# Fitting a nanobody to a ribonuclease regulator domain

The surface covered by this nanobody consisted of the target's N-terminal helix, a neighboring β-strand and the loop leading out of that strand. The target was a Regulator of ribonuclease activity B domain-containing protein from Xanthomonadales, and the sequence used may represent just one domain.

Target sequence: MDENGEVLWRLAAHGDDLSIARDIDFSLDFDNEQAALECGVFLFRNEFKVQLQPPLEDEPGSPWSVQVIAYMVPNHAEITHLEGYLKQVAGHFGGDCTGWGCLQQTGGVPAA

Starting nanobody: DVQLVESGGGSVQAGGSLRLSCAASGKTFSIYVMGWFRQAPGKEREGVAAGRTDSGSTYYADSVKGRFTVSLDNAENTVYLQMNSLKPEDTALYYCAADEPDPNGRAPGKGFAYWGQGTQVTVSS

Predicted complex (target, then binder):
């Protein structure tokens, strides 16, 4: 199982119900604001939900980021396909897709 | 940090049983889930079984359901894997893994944080 498979396994092992759709947020990282903005505009024009995030103040050298938010059931094929597309798009603008995350879904029992 | 040490690996004939153990040391109070992964030669690592320290809830790969049982001893910070009805395809290096809870329910995009060095299980036909 690849890296995404291990992330999904971790979710389930922590008690997540993987059948529940939720927002999946992908992080696209860039060295500068202009590249992030141009990538974000491109993705917005292609009907993605996006948010631009500046570098973290308490983490020197942290990147400009575009968060891409997709509402989906987190299955391996769809996550891997979208991640691959986002890596190509970010690469065109000089960045990279560095990962994804989500809010855990346990059917009404809070995650620990 | 947390250190994990596996034991109990070995060779067995198909149909046999083995019991793996993994002892955690260090900052063990932070462990929320412990479990087992395996990697056969030339294959990617896969999850096998896991148990939560708070509830005792378990999660299994479909390929091992009904044959393998994971259990936790919270007093000893130890996870076990009872492997019954072993098959040659269960031959792999078995890793213990452990992880901390997700703050505010926010799951990061990463696998388990802590890993052992692995223990070999070989099942001959």
């Amino acid at each position: 199982m690849d890296e995404n498979g291990e992330v999904l396994w971790r979710l389930a092992a922590h008690g997540d119900d993987l059948s529940i759709a939720r927002d999946i947020d992908f992080s696209l990282d860039f060295d500068n604001e202009q590249a992030a903005l141009e990538c974000g505009v491109f993705l917005f024009r292609n009907e993605f939900k996006v948010q631009l995030q500046p570098p973290l103040e308490d983490e020197p050298g942290s990147p400009w980021s575009v968060q891409v938010i997709a509402y989906m059931v987190p299955n391996h094929a769809e996550i891997t396909h979208l991640e691959g597309y986002l890596k190509q798009v970010a690469g065109h603008f000089g960045g990279d897709c560095t990962g994804w995350g989500c809010l855990q879904q346990t059917g009404g029992v809070p995650a620990a | 940090d947390v250190q994990l040490v596996e034991s109990g690996g070995g060779s067995v004939q198909a149909g046999g049983s083995l019991r793996l153990s993994c002892a955690a040391s260090g900052k063990t109070f932070s462990i929320y889930v412990m479990g087992w992964f395996r990697q056969a030669p030339g294959k990617e690592r896969e999850g096998v079984a896991a148990g939560r320290t708070d509830s005792g809830s378990t999660y299994y790969a479909d390929s091992v359901k009904g044959r393998f049982t994971v259990s936790l001893d919270n007093a000893e910070n130890t996870v076990y894997l009872q492997m019954n009805s072993l098959k040659p395809e269960d031959t792999a290096l078995y890793y213990c893994a452990a992880d901390e809870p997700d703050p505010n329910g926010r799951a990061p995009g990463k696998g388990f944080a802590y890993w052992g060095q692995g223990t070999q299980v070989t099942v001959s036909s």

Nothing was measured in a lab: the structures and the effect of each change both came from computer prediction. Numbering runs sequentially along each chain and follows no antibody scheme. Each design was built on and compared with the best one so far, called the parent sequence.

At the start, the nanobody's framework met Met1, Asp2, Glu6 and Trp9 of the target, while CDR1 and CDR2 gathered around target Ala13 and His14. CDR3 crossed target Arg10 and formed backbone hydrogen bonds with target Trp100, Cys102 and Gln104.

## The strand edge and the helix around target Arg10

The first design combined R106Y and P108Y, and it ranked higher than the starting nanobody. In CDR3, Arg106 had formed a salt bridge with target Asp25 and rested against Cys102. Tyrosine reached Asp25 with a hydrogen bond instead and lay across target Gly101, Cys102 and Leu103. Binder position 108 exchanged its contact with target Arg10 for Gly99 and Trp100, while binder Lys110 came near the like charge of Arg10. Flat rings may have covered the strand better, though neither substitution was tested alone. Both were carried forward.

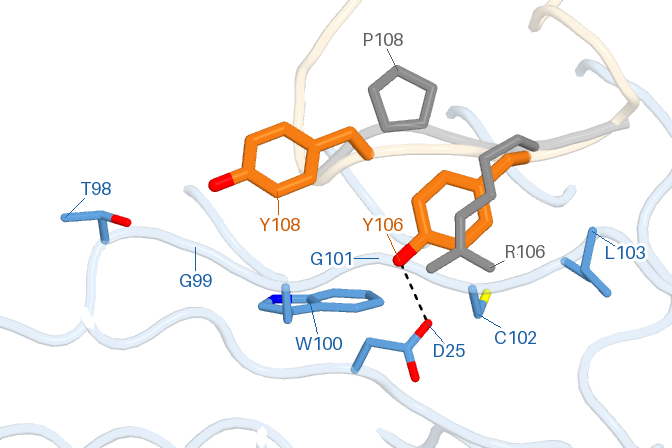
R106Y and P108Y beside target Asp25 and Thr98 through Leu103, with old side chains in gray, new ones in orange and target residues in blue. Here and below, any dashes link polar atoms that lie close in one sampled model; some don't hold up in repeat predictions, and the text doesn't count them.

R52S with D99H was computed to be unfavorable. In CDR2, Ser52 still touched target His14 but lacked the arginine's hydrogen bond to its backbone. In CDR3, Asp99 had made a salt bridge to target Arg10 and a hydrogen bond to His14, whereas histidine engaged only Arg10, without the charge pairing. New hydrogen bonds elsewhere, including one from binder Asp54 to His14, apparently did not compensate, and the pair was dropped.

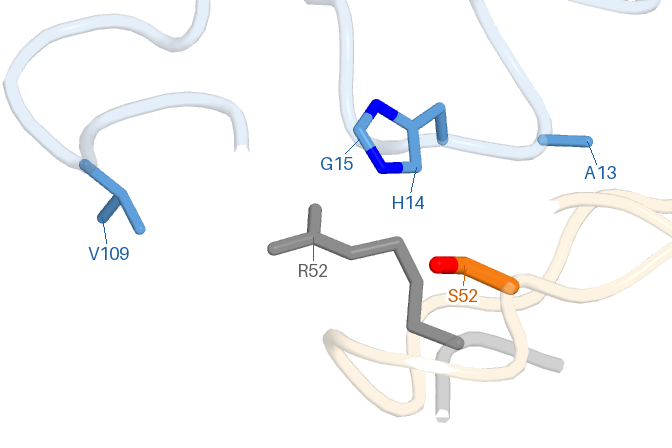
R52S with target Ala13, His14, Gly15 and Val109.

On its own, D102F was predicted to strengthen binding. This CDR3 aspartate had also formed a salt bridge with target Arg10. Phenylalanine gave that up and settled among target Arg10, Leu11, His14 and Gln104. Arginine and histidine offer flat surfaces as well as polar groups, so with leucine alongside, the site probably suited a ring better than an acid, especially as binder Asp99 still paired with the charge. Phe102 joined the parent sequence.

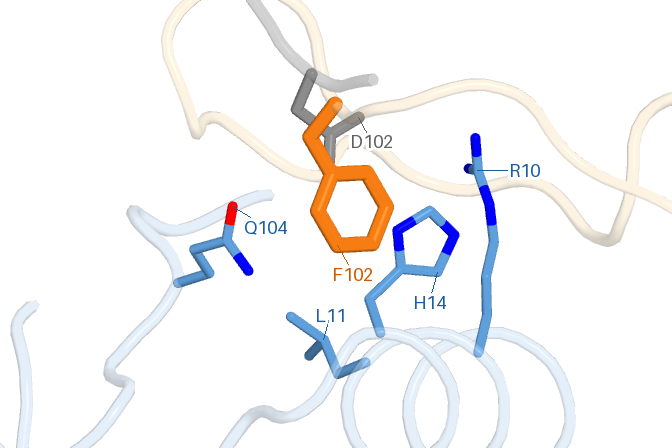
D102F among target Arg10, Leu11, His14 and Gln104.

The calculation strongly disfavored D99T plus A107I, and neither was kept. Binder Thr99 hydrogen-bonded to target Arg10 but lost the salt bridge and the hydrogen bond to His14. Binder Ile107 retained the backbone pairing with target Cys102 and extended its contacts from Leu11 to Val7 and Arg10. The missing charge, crowding by isoleucine between helix and strand, or both could have been responsible.

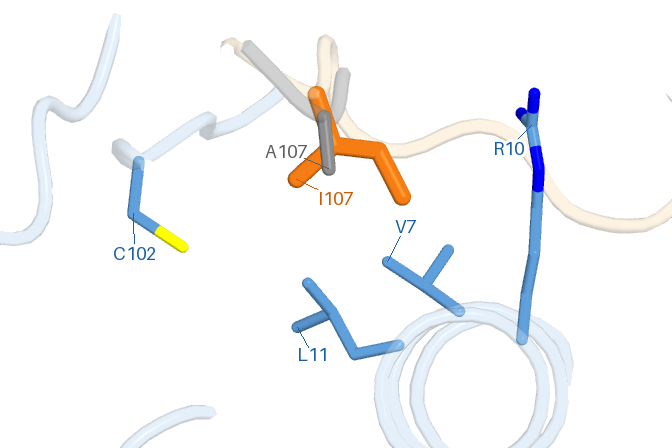
A107I with target Val7, Arg10, Leu11 and Cys102.

## The helix face from target Trp9 to His14

A design carrying A50G, Y59D and E100T ranked lower and was set aside. In CDR2, Ala50 had leaned on target Trp9, and Tyr59 had covered Trp9, Ala12 and Ala13. Glycine and aspartate left little of that contact, while binder position 100 only grazed target His14 with either side chain. Uncovering a hydrophobic patch and placing a charge beside it was the likely cost.

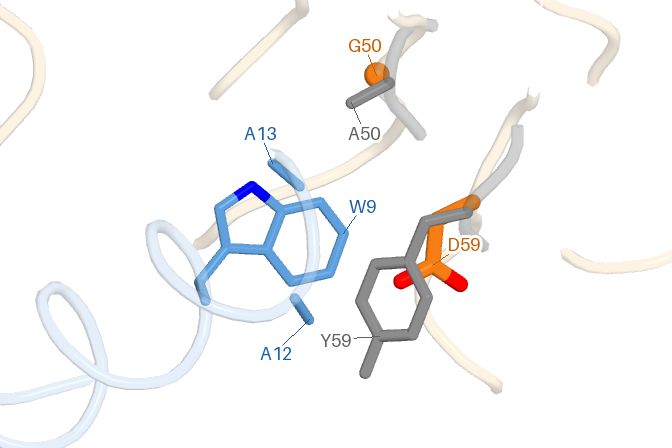
Y59D and A50G next to target Trp9, Ala12 and Ala13.

Pairing Y32R with E100T left the ranking about the same. Tyr32 in CDR1 had touched target His14, whereas arginine found no lasting partner, and binder Thr100 again stayed at the fringe. Neither position seemed to contribute much, which also pointed toward the CDR2 substitutions as the trouble in the previous design. The parent sequence stayed as it was.

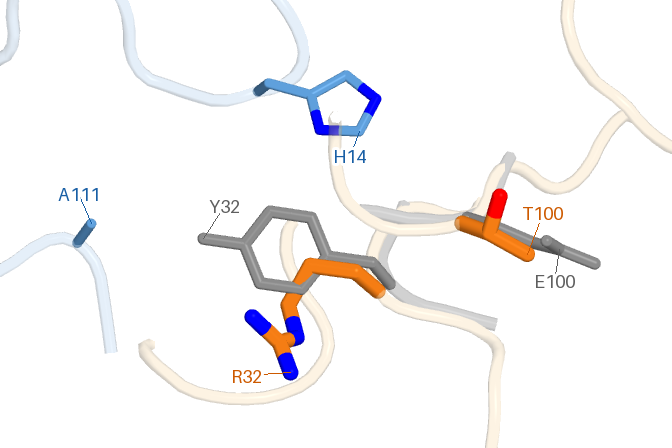
Y32R and E100T with target His14 and Ala111.

## CDR3 between helix and strand

Together, Y59M, Y108E and G109Y were favored by the calculation. Binder Met59 covered the same target Trp9, Ala12 and Ala13 as the tyrosine had. Binder Tyr108 was by now only skimming the target, and Glu108 hydrogen-bonded to target Arg10 through its own backbone.

The biggest change in contacts was at binder position 109. Glycine had offered just a backbone pairing with target Trp100. Tyrosine kept it and added a ring spanning Glu3 and Val7 on the target helix and Thr98, Gly99 and Trp100 on the strand. Filling that space plausibly helped, although its share could not be separated from the others. All three substitutions entered the parent sequence.

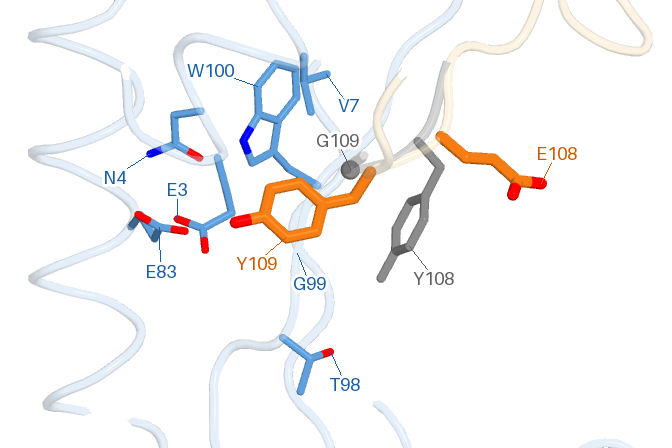
G109Y and Y108E with target Glu3, Asn4, Val7, Glu83 and Thr98 through Trp100.

The combination of P101A, Y106E and E108Q was predicted to weaken binding. Binder Glu106 kept only the contact with target Leu103, losing the tyrosine's broader coverage and its hydrogen bonds to Asp25 and the Gly101 backbone. An acid may also have been unwelcome near Asp25. Binder positions 101 and 108 behaved much as before, but Lys110 moved against target Arg10, a possible source of repulsion. The design was discarded.

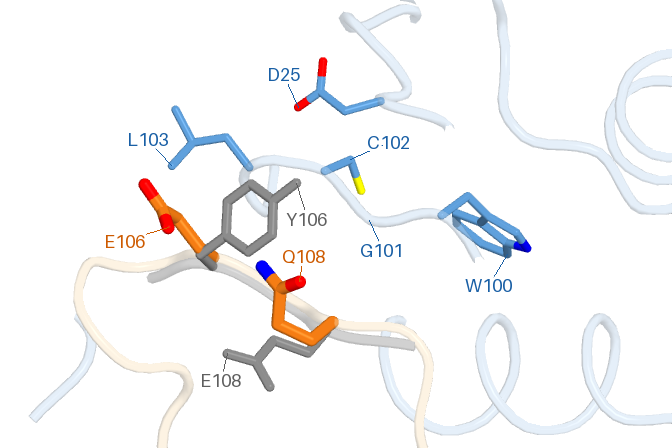
Y106E and E108Q near target Asp25 and Trp100 through Leu103.

G105I ranked lower than the parent sequence and was not adopted. The isoleucine preserved the glycine's backbone hydrogen bond to target Gln104 and even added contact with target Leu103, so the contacts did not explain the result.

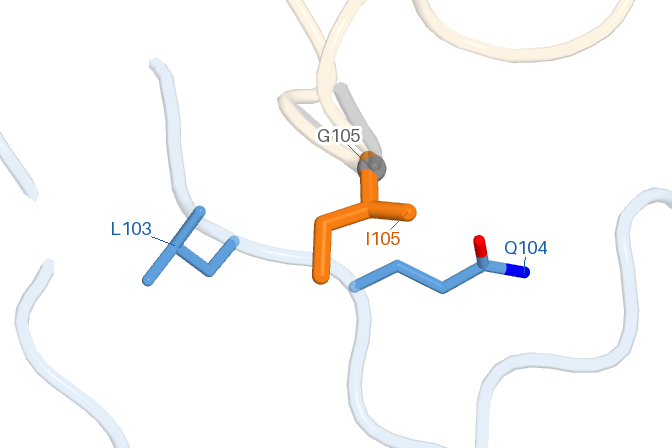
G105I beside target Leu103 and Gln104.

F102L with K110L was computed to be highly unfavorable. Binder Leu102 still reached target His14 and Gln104 but no longer Arg10 or Leu11, suggesting that a smaller hydrophobic side chain could not span the site as the ring had. Binder position 110 kept its backbone hydrogen bond to Arg10, while the one from binder Glu108 disappeared. Either substitution could have contributed, and both were dropped.

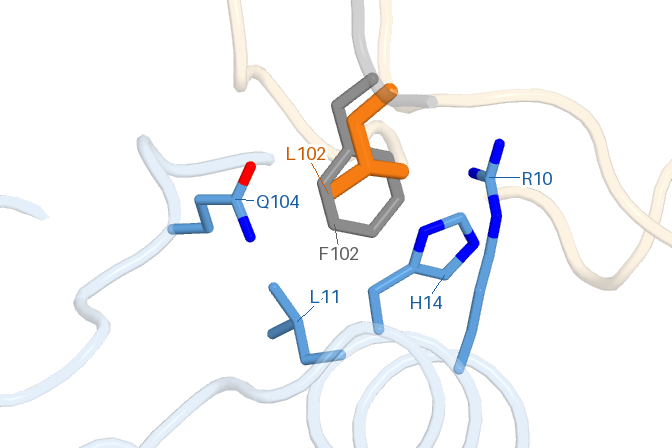
F102L with target Arg10, Leu11, His14 and Gln104.

The single substitution Y106L was disfavored by the calculation. Like glutamate before it, leucine touched only target Leu103, giving up contact with Gly101 and Cys102 and the hydrogen bonds to Asp25 and Gly101. Hydrophobicity alone appeared insufficient where tyrosine supplied both a broad face and a polar tip. The binder kept Tyr106.

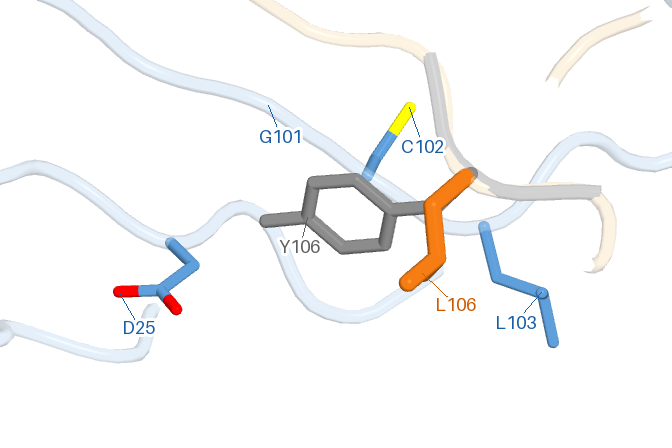
Y106L with target Asp25, Gly101, Cys102 and Leu103.

G105T made no appreciable difference to the ranking, and glycine stayed. Threonine made the same backbone hydrogen bond to target Gln104. Because threonine is also β-branched, the isoleucine result was unlikely to reflect branching or a strict need for glycine. Greater size or hydrophobicity remained possible explanations.

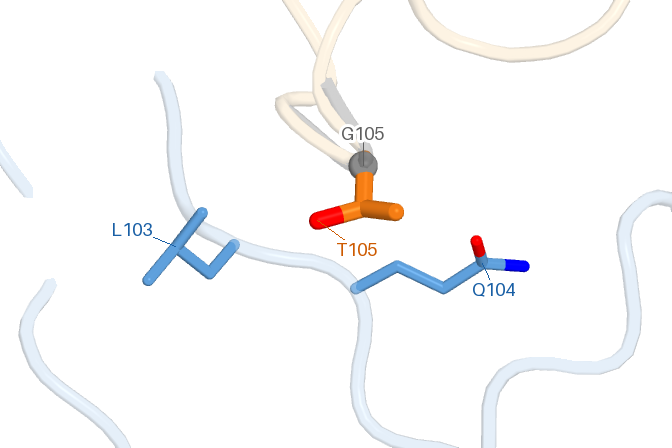
G105T beside target Leu103 and Gln104.

## CDR1 and CDR2 at the end of the helix

With Y32Q, predicted binding was essentially unchanged. Glutamine maintained contact with target His14 and added a hydrogen bond to it, while binder Arg52 lost touch with target Gly15. Along with the earlier arginine variant, this suggested a tolerant position where an extra hydrogen bond bought little. The substitution was not carried forward.

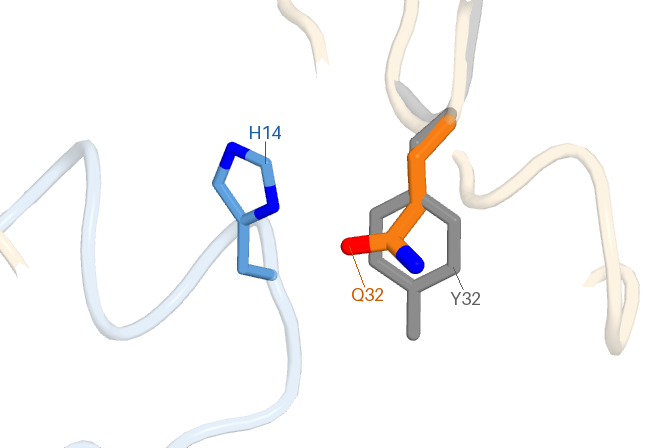
Y32Q next to target His14.

V33D combined with S55A ranked far lower and was rejected. Val33 in CDR1 had sat against target Ala13 and His14, whereas Ser55 in CDR2 had no consistent contact. The prediction could not place this nanobody reliably, so there were no new contacts to interpret. Burying a carboxylate where valine had been seemed the likelier problem, though it was not tested alone.

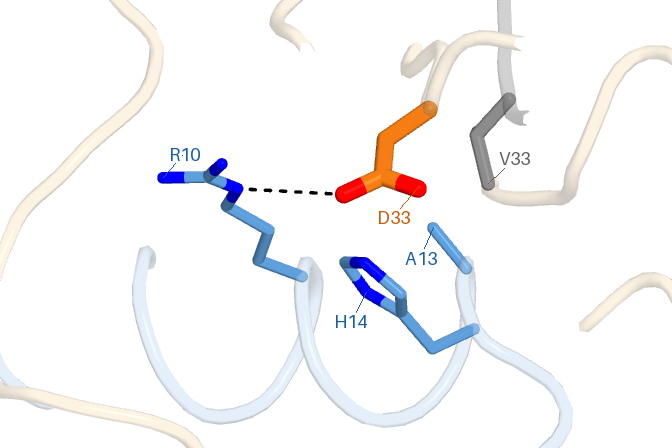
V33D with target Arg10, Ala13 and His14.

## Along the CDR3 loop

Y109G plus F112W was computed to be unfavorable. Returning binder position 109 to glycine preserved the backbone bond to target Trp100 but removed the side-chain contacts across helix and strand. Binder Trp112 met the same target Trp9, Arg10 and Ala13 as phenylalanine, although binder Ala61 slipped off Trp9 and Arg52 off Gly15. The result fit a useful role for Tyr109 without excluding a cost from the bulkier tryptophan. Neither was retained.

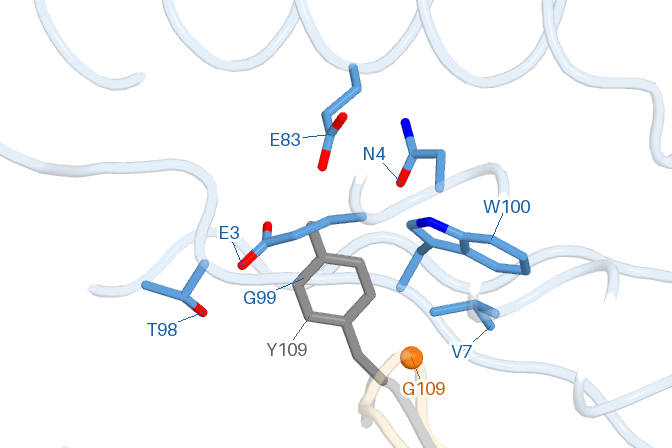
Y109G with target Glu3, Asn4, Val7, Glu83 and Thr98 through Trp100.

The calculation was about neutral toward N104Q. Both asparagine and glutamine at this binder position merely brushed target Leu103, so lengthening the amide side chain probably had little to act on. The parent sequence kept its asparagine.

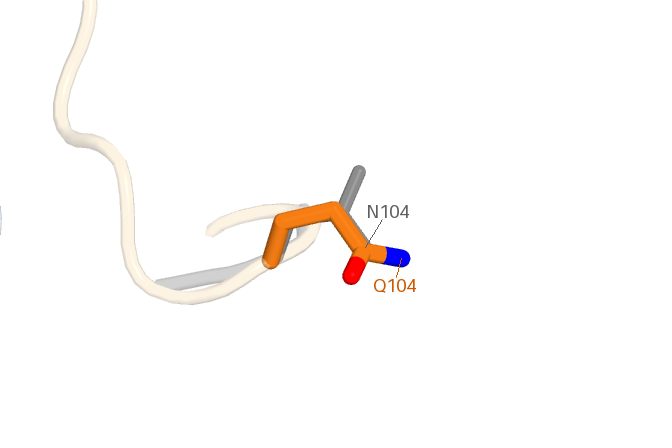
N104Q, with no target residue close enough to be drawn.

Y106N with Y109W was predicted to weaken binding greatly, and the pair was dropped. The short binder Asn106 hardly reached target Cys102 and Leu103 and lost the tyrosine's hydrogen bonds. Binder Trp109 kept most of its predecessor's contacts, losing target Thr98 but gaining a hydrogen bond to Asn4. The damage at position 106 echoed the other replacements there, but tryptophan may have added to the drop.

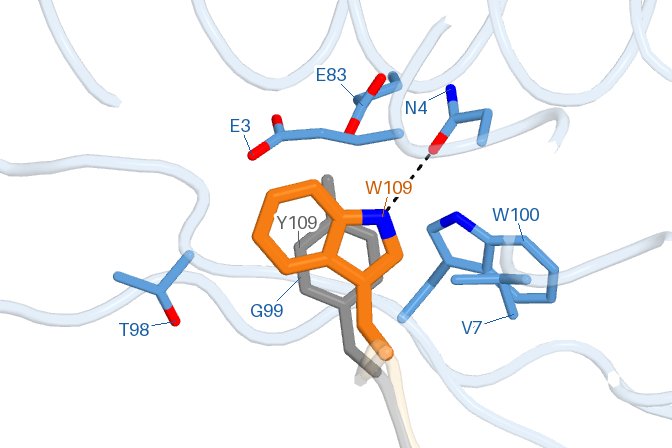
Y109W among target Glu3, Asn4, Val7, Glu83 and Thr98 through Trp100.

A design with S55K, N104F and F112H was strongly disfavored by the calculation and was not kept. Binder position 55 remained off the target, and position 104 remained marginal. Phe112, however, had rested against target Trp9, Arg10 and Ala13, and the more polar histidine held none of them. Binder Arg52, Ala61 and Glu108 lost contacts too. Removing the phenyl ring was the most plausible cause, although the other substitutions could not be cleared.

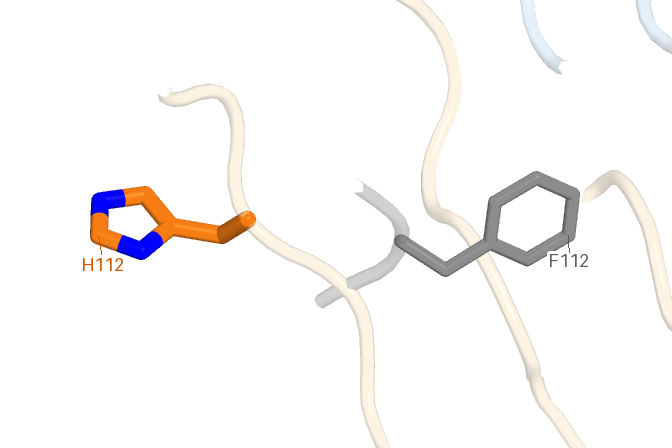
F112H, with the old binder laid onto the new pose and no target residue close enough to be drawn.

## The interface as a whole

The best design overall was the one that introduced Y59M, Y108E and G109Y. Relative to the starting nanobody it carried Y59M, D102F, R106Y, P108E and G109Y. It ranked far higher than the start, and its interface was predicted with confidence.

Its sequence: DVQLVESGGGSVQAGGSLRLSCAASGKTFSIYVMGWFRQAPGKEREGVAAGRTDSGSTMYADSVKGRFTVSLDNAENTVYLQMNSLKPEDTALYYCAADEPFPNGYAEYKGFAYWGQGTQVTVSS

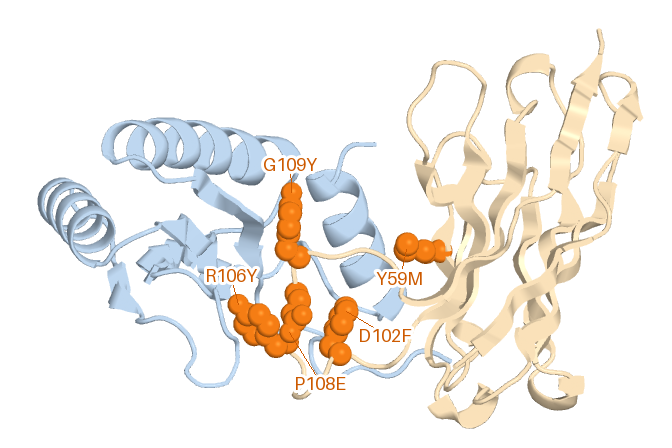
The whole final complex, with the target in pale blue, the binder in pale orange and side chains that differ from the start as orange spheres.

Against this target, the predictions favored a CDR3 that paired its backbone with the target's strand and loop through positions 105, 107 and 109, then covered the adjacent surface with aromatic rings. Single substitutions supported phenylalanine at binder position 102, beside target Arg10 and Leu11, and tyrosine at 106, lying along the strand and hydrogen-bonding to target Asp25. Evidence from combined substitutions pointed to tyrosine at 109, phenylalanine at 112, a small residue at 107 and aspartate at 99 to pair with target Arg10. The helix face from target Trp9 to His14 appeared to prefer nonpolar partners such as binder Val33 and Met59.

Binder positions 32 and 104 tolerated some change without gain. The predictions argued against acids at binder positions 33, 59 and 106, isoleucine at 105, removing the charge at 99, and trading the aromatic rings at 102, 106, 109 and 112 for smaller or more polar side chains.